Side-chain changes in a nanobody against ENY2

The target is the transcription and mRNA export factor ENY2 from Diploscapter pachys: MSKGRLTQSVEKQFVESGEQQRIVDTLMKRLKESGWEDEVKKMVHKIIKEKGIGKDGATAEAIFEELKTPSRRLVSNETKQEVYQMIRKFVADQMNLDVDDI

The starting nanobody, numbered sequentially along its chain, is: QVQLQESGGGSVQAGGSLRLSCVASGSVNLVLETDWYRQAPGKQRELVAGIGLIFGEIYGDFVKGRFTISRDNAKNTVYLQMDSLKPEDTAVYYCAAELIVSSGGGYRYWGHGTQVTVSS

Modelled complex:
Amino acid sequence: MSKGRLTQSVEKQFVESGEQQRIVDTLMKRLKESGWEDEVKKMVHKIIKEKGIGKDGATAEAIFEELKTPSRRLVSNETKQEVYQMIRKFVADQMNLDVDDI
Amino acid sequence: QVQLQESGGGSVQAGGSLRLSCVASGSVNLVLETDWYRQAPGKQRELVAGIGLIFGEIYGDFVKGRFTISRDNAKNTVYLQMDSLKPEDTAVYYCAAELIVSSGGGYRYWGHGTQVTVSS
Repeated sequence: MSKGRLTQSVEKQFVESGEQQRIVDTLMKRLKESGWEDEVKKMVHKIIKEKGIGKDGATAEAIFEELKTPSRRLVSNETKQEVYQMIRKFVADQMNLDVDDI
Repeated sequence: QVQLQESGGGSVQAGGSLRLSCVASGSVNLVLETDWYRQAPGKQRELVAGIGLIFGEIYGDFVKGRFTISRDNAKNTVYLQMDSLKPEDTAVYYCAAELIVSSGGGYRYWGHGTQVTVSS
């Protein structure tokens, strides 16, 4: 059963068109406006304290991975709604442009 | 109608393992994120794990490497592998997903939950 074929096509375009990155950029902008940077500083200090410097987790990538869970919890409902509207518009546009996948 | 179906719950001895599954069905255009939450009696519902296009894999603080979330795109199924289970993990586990559907329905859908019981 190819139930997810249309979903996979839209998901592929979400990433390849750059829309995923545009969503991430919008989230970062709204988080910065909400004072999230101070919370990030606290979380980074906690991660460094728990993992130590110069072990497994000193890299920026490792720190970013550790921040994903706390960062998701800090996204406001208003910001979530803004992002969902952007994504809904993207999906609607994709479906209108790709009749053969419907 | 979009529906989420959980499976894989049950009873297990402490130290054991369970694998939960969540399948989304219906007219789904895009799955943004699929999460597992749990709620024990007398406690607030808490995030266990999530997997999605924006944040990737995320885990609740209490998981501490014991659980693993994964997605099988071919089956449109999200799994929660739960290892080293403790009596404190006893709860109803809910699948939730952020979905975009063609009818313009809501953004978050919930399953009915599956009971996980860990006996000492």

Nothing here has been tested at the bench, and all structures and effects on binding are computed predictions.

The first design changes L to E at position 32, L to A at 53, F to L at 55 and Y to L at 107. Together these render the binder far less sticky in the prediction, with no reliable pose. In the starting binder, L32 and Y107 lie against the target's Y84, L53 against its E11 and F14, and F55 against its L27 and V75. Adding a charge and shrinking side chains probably strips away too much nonpolar contact. The starting binder remains the current lead.

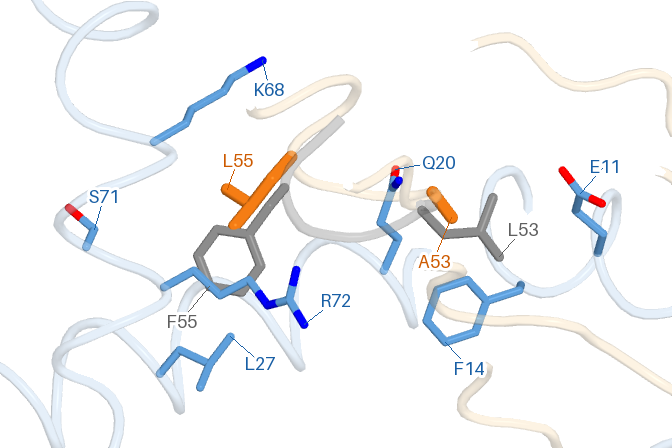
F to L at 55 and L to A at 53, overlaid on the earlier pose near target F14 and L27, with old side chains gray, new ones orange and target residues blue. Here and below, any dashes link polar atoms that lie close in one sampled model; the description keeps to bonds found in a majority of the models.

For the variant with V to T at position 28 and D to M at 35, predicted binding strength shrinks sharply. No convincing complex emerges. The backbone of V28 hydrogen-bonds to the target's T7, and D35 forms a salt bridge with its R72. Methionine cannot keep that bridge, though either change may be responsible.

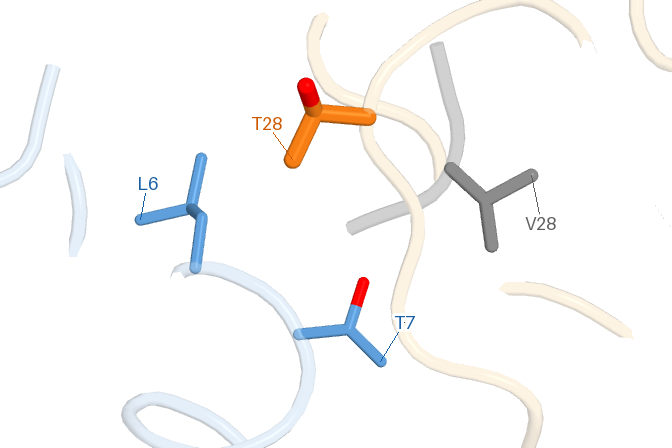
V to T at 28, overlaid on the earlier pose beside target L6 and T7.

With V to N at position 28 applied alone, binding is presumably reduced, and the pose is uncertain. Asparagine could offer the same backbone bond to the target's T7, so the contacts do not explain the loss. Valine may help shape this loop, CDR1.

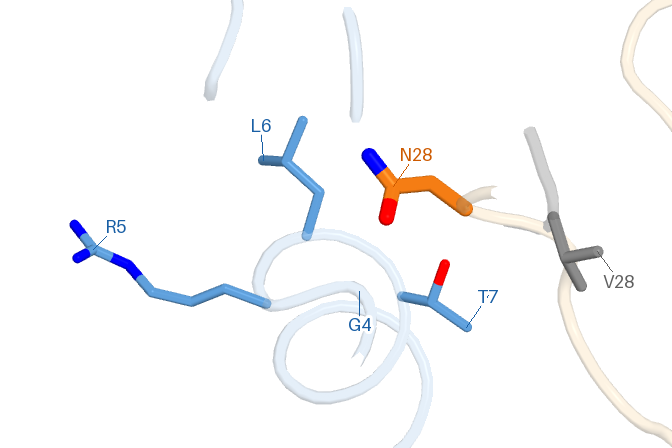
V to N at 28, near target R5, L6 and T7.

As a result of L to W at position 53, I to Y at 54, F to S at 55 and I to T at 58, predicted affinity is lost. The model finds no dependable pose. These CDR2 residues cover the target's F14, I23 and L27 and reach its K68 and R72. Enlarging the first pair while making the second small and polar plausibly spoils that fit.

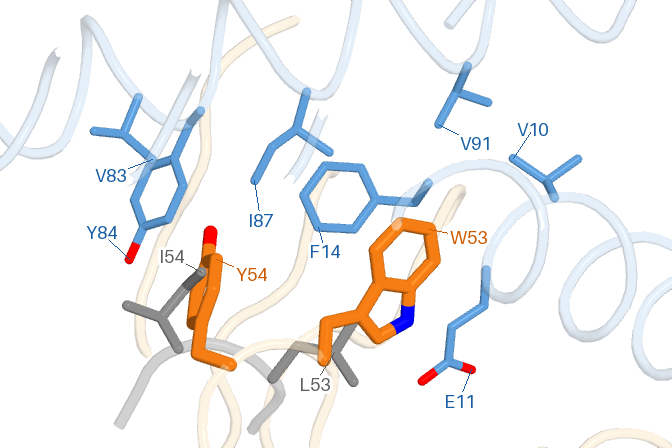
L to W at 53 and I to Y at 54, with target E11, F14 and I87.

In the next design, N to L at position 29 renders the binder stickier toward the target, as modelled. Asparagine rests on the target's V91 and M95, whereas leucine rests on V91 and I102, a greasy patch that seems to suit a hydrocarbon side chain. Elsewhere, the binder's I100 gains contact with the target's Y84 as L32 loses it, and hydrogen bonds from E98 and Y107 lapse. This design becomes the current lead.

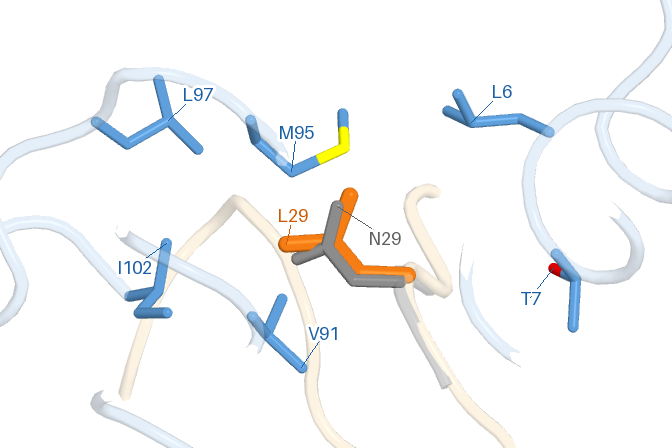
N to L at 29, among target V91, M95 and I102.

For the variant with S to A at position 102, in CDR3, computed binding strength persists. Both side chains only graze the target's terminal D101 and I102, so the hydroxyl apparently contributes little. The current lead keeps serine.

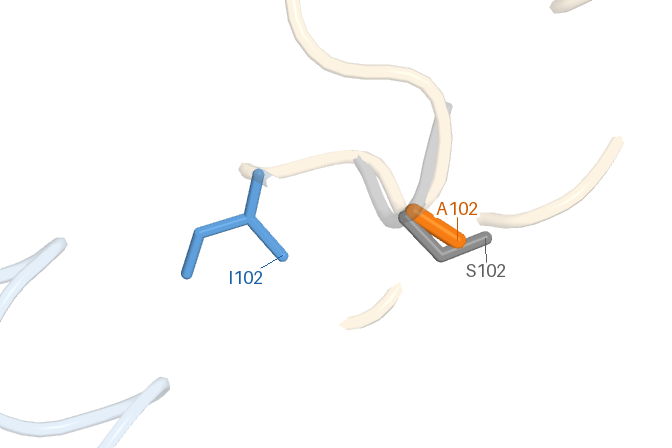
S to A at binder position 102, beside the target's I102.

With L to R at position 53 and G to I at 106 applied, binding is presumably maintained. Arginine still lies on the target's F14 and forms a salt bridge with E11, replacing leucine's packing there and its backbone bond to Q20. Isoleucine reaches the target's Y84 and R88, where glycine offered almost nothing. The pose shifts, however, and the binder's L30 loses packing and D35 its salt bridge, perhaps cancelling the gains. Neither change is kept.

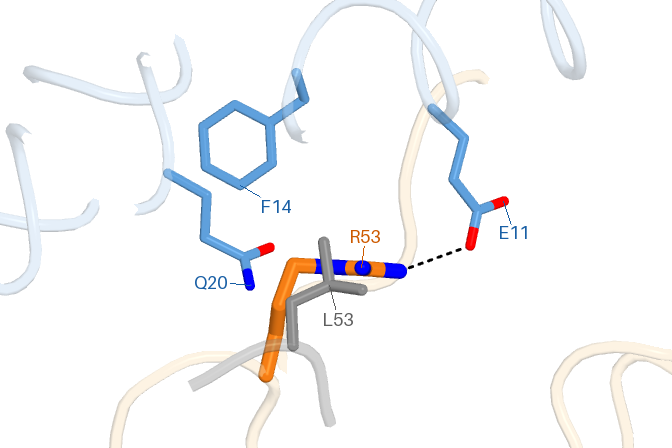
L to R at 53, with target E11, F14 and Q20.

As a result of L to N at position 30 and I to E at 58, much of the predicted affinity is lost. L30 sits among the target's V10, E11 and V91, but in the shifted pose asparagine meets L6 instead. Glutamate at 58 leaves the target's K68 and R72 for R73 and a salt bridge with K80. The new charge pair seems poor compensation for the surrendered packing.

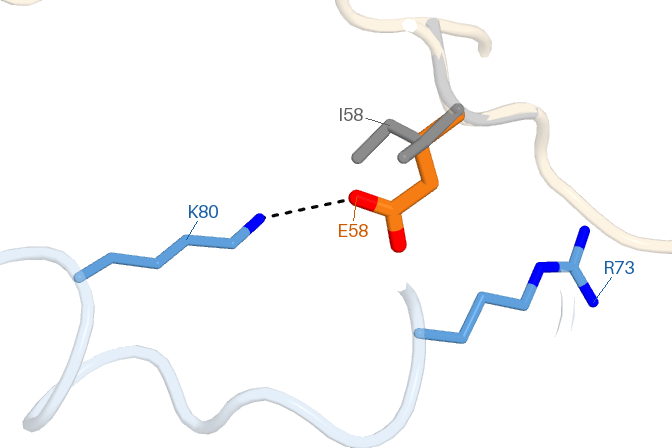
I to E at 58, with the old binder overlaid on the new pose near target R73 and K80.

On its own, L to R at position 53 renders the modelled binder far less sticky, and no trustworthy pose results. The same arginine was tolerated alongside I106. That suggests it can replace leucine against the target's E11 and F14 only with support from elsewhere in the interface. The current lead keeps L53.

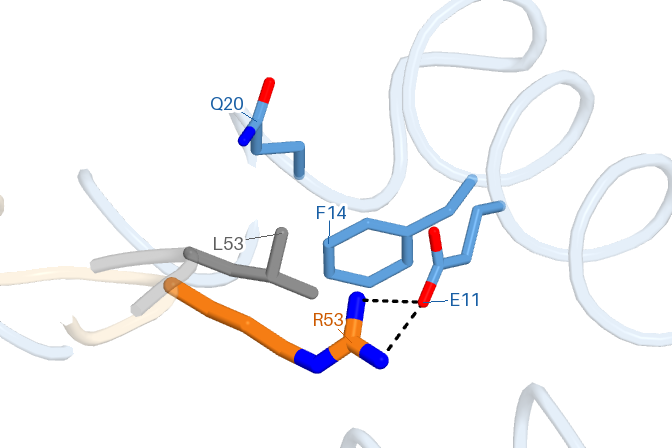
L to R at 53, near target E11, F14 and Q20.

For the variant with L to S at position 30, I to F at 54, I to K at 58 and Y to E at 107, expected binding strength shrinks greatly. Its placement is unresolved. Serine is too small to replace leucine against the target's V10 and V91, and lysine brings positive charge toward its K68 and R72. Either could hurt, as could the altered packing at the target's F14 and Y84.

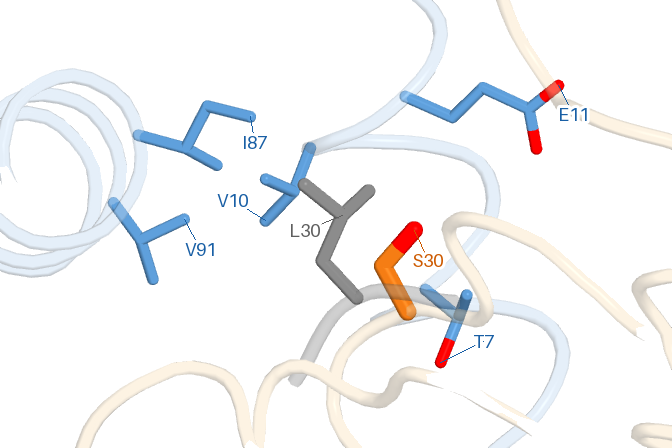
L to S at 30, overlaid on the earlier pose among target V10, E11 and V91.

With S to Q at position 27, I to F at 54, F to Y at 55 and Y to L at 59 applied, binding is presumably much reduced. No clear pose is found. S27 and Y59 have little contact in the current lead, so suspicion falls on the other changes. I54 fits against the target's F14 and I23, and F55 against its S71 and R72, where a new ring or hydroxyl may lack room.

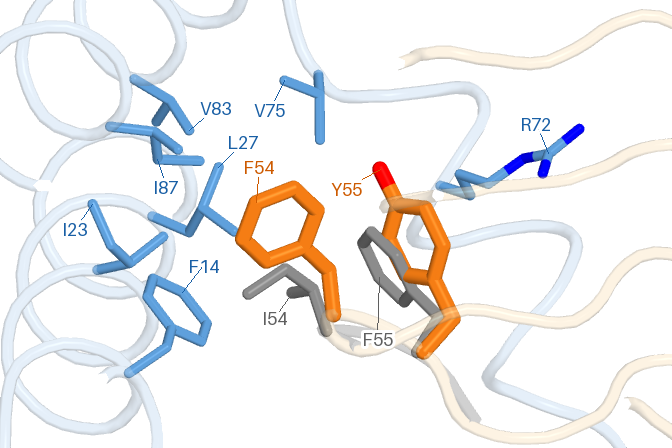
I to F at 54 and F to Y at 55, overlaid on the earlier pose near target F14, I23 and R72.

As a result of S to E at position 102, predicted affinity is neither gained nor lost. Glutamate forms a salt bridge that serine lacked, with the target's K3. Such a pair near a chain end is probably exposed to water and worth little. The change is not retained.

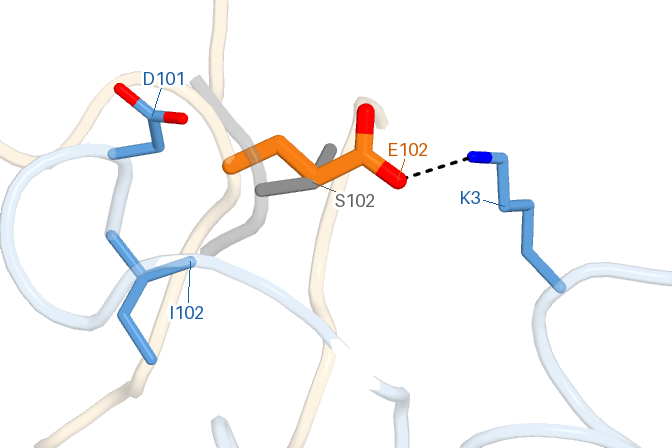
S to E at binder position 102, with target K3, D101 and I102.

In another design, L to E at position 29 renders the binder far less sticky by prediction, leaving it without a settled pose. Leucine lies against the target's V91 and I102. Since neutral asparagine was accommodated here, the likely problem is placing a charge on that nonpolar patch.

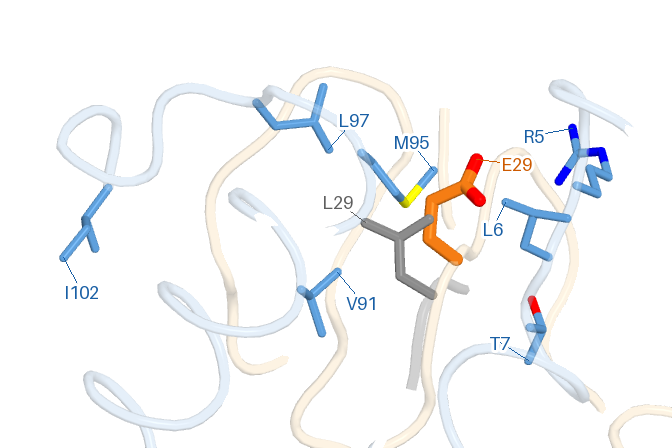
L to E at 29, near target V91, M95 and I102.

For the variant with V to I at position 28, E to D at 33, I to F at 54 and I to K at 58, computed binding strength shrinks steeply. The pose is again unreliable. The shorter aspartate may miss the salt bridge that E33 makes with the target's R72, and K58 may repel that same arginine. F54 recurs among these losses but is never tested alone.

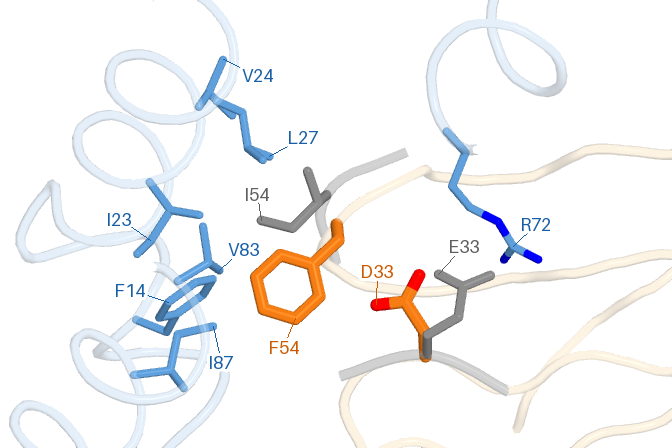
I to F at 54 and E to D at 33, overlaid on the earlier pose with target F14, I23 and R72.

With L to F at position 53, F to W at 55, G to I at 105 and Y to W at 107 applied, binding is presumably greatly reduced. No credible arrangement appears. Every replacement is bulkier, so crowding is plausible where L53, F55 and Y107 already meet the target's F14, R72 and Y84, respectively.

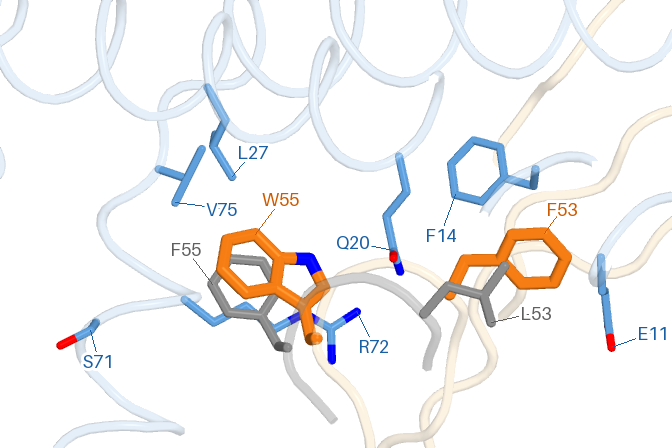
F to W at 55 and L to F at 53, with target F14, L27 and R72.

As a result of L to F at position 30, E to K at 98, G to R at 105 and G to I at 106, predicted affinity is gained. Phenylalanine keeps leucine's contacts with the target's E11 and V91 and exchanges V10 for F14 and I87, apparently bridging two helices. K98 lies along the target's Y84, where glutamate had no steady contact. I106 rests on the target's R88, which R105 only brushes. The pose shifts, giving the binder's V31 a backbone bond to the target's E11 but breaking the salt bridge from D35. Better packing is a likely cause, though no single change can be credited. All four enter the current lead.

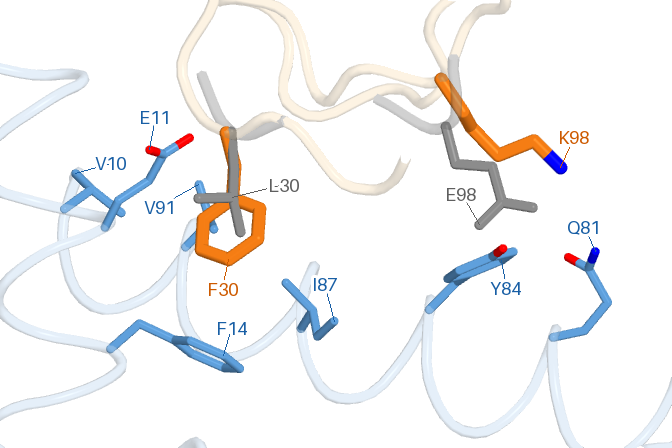
L to F at 30 and E to K at 98, with target F14, Y84, I87 and V91.

In the following design, L to R at position 53 and Y to E at 107 render the binder stickier in the model. Arginine keeps leucine's contact with the target's F14, drops the backbone bond to Q20, and takes over from the binder's R71 as the salt-bridge partner of the target's E11. Neither residue at 107 makes steady contact, but neighboring I106 now also meets the target's Y84. As in its earlier tolerated appearance, R53 is accompanied by I106, although E107 may share in the gain. Both changes are carried forward.

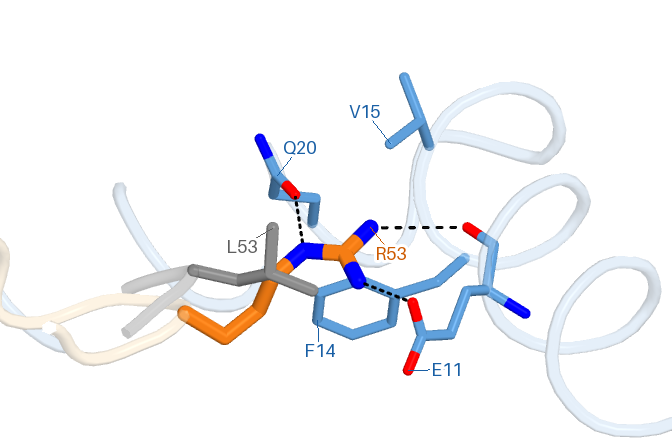
L to R at 53, among target E11, F14, V15 and Q20.

For the variant with L back to N at position 29, predicted binding strength persists. Both residues lie on the target's V91 and M95. Leucine's earlier advantage thus seems to depend on context, perhaps fading once F30 anchors the loop. The current lead keeps L29.

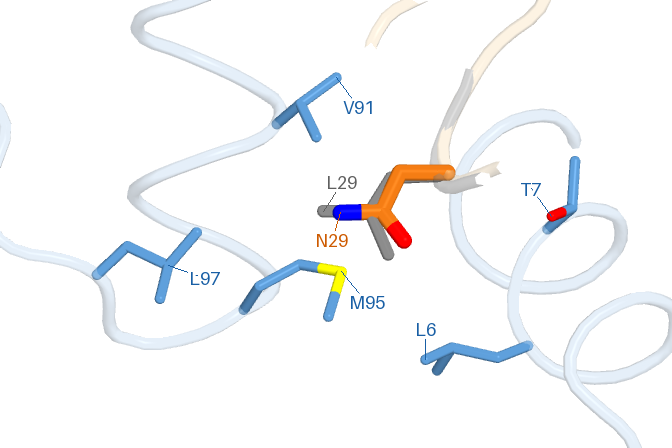
L to N at 29, beside target V91 and M95.

The best design overall carries L29, F30, R53, K98, R105, I106 and E107. It is predicted to bind far better than the starting nanobody, with moderate confidence in its interface. Its sequence is: QVQLQESGGGSVQAGGSLRLSCVASGSVLFVLETDWYRQAPGKQRELVAGIGRIFGEIYGDFVKGRFTISRDNAKNTVYLQMDSLKPEDTAVYYCAAKLIVSSGRIERYWGHGTQVTVSS

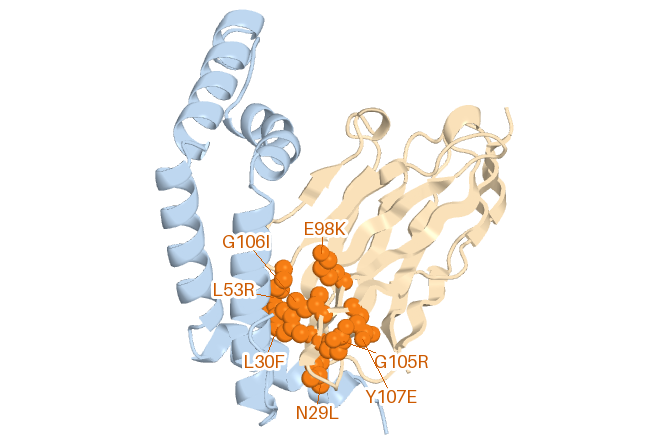
The final complex, with the target pale blue, the binder pale orange and side chains that differ from the start as orange spheres.

The predictions favor a binder that covers ENY2's nonpolar helical surface with closely fitted side chains. Binder position 30 suits a large hydrophobic residue spanning the target's F14, I87 and V91, with I54 and F55 covering its I23, L27 and V83. The binder's L32, K98, I100 and I106 supply hydrocarbon surface around the target's Y84, I87 and R88. Position 29 takes leucine or, in the final setting, asparagine, and position 28 is best left as valine. Around this core, the favored charges are complementary: binder E33, E57 and D61 face the target's R72, K68 and R73, while R53 pairs with its E11, an arginine tolerated only in designs that also carry I106.

The models disfavor a negative charge at binder position 29 and combinations that put small polar residues at 30, charges at 58 or bulkier rings at 53 to 55. A peripheral salt bridge from position 102 brings no predicted benefit.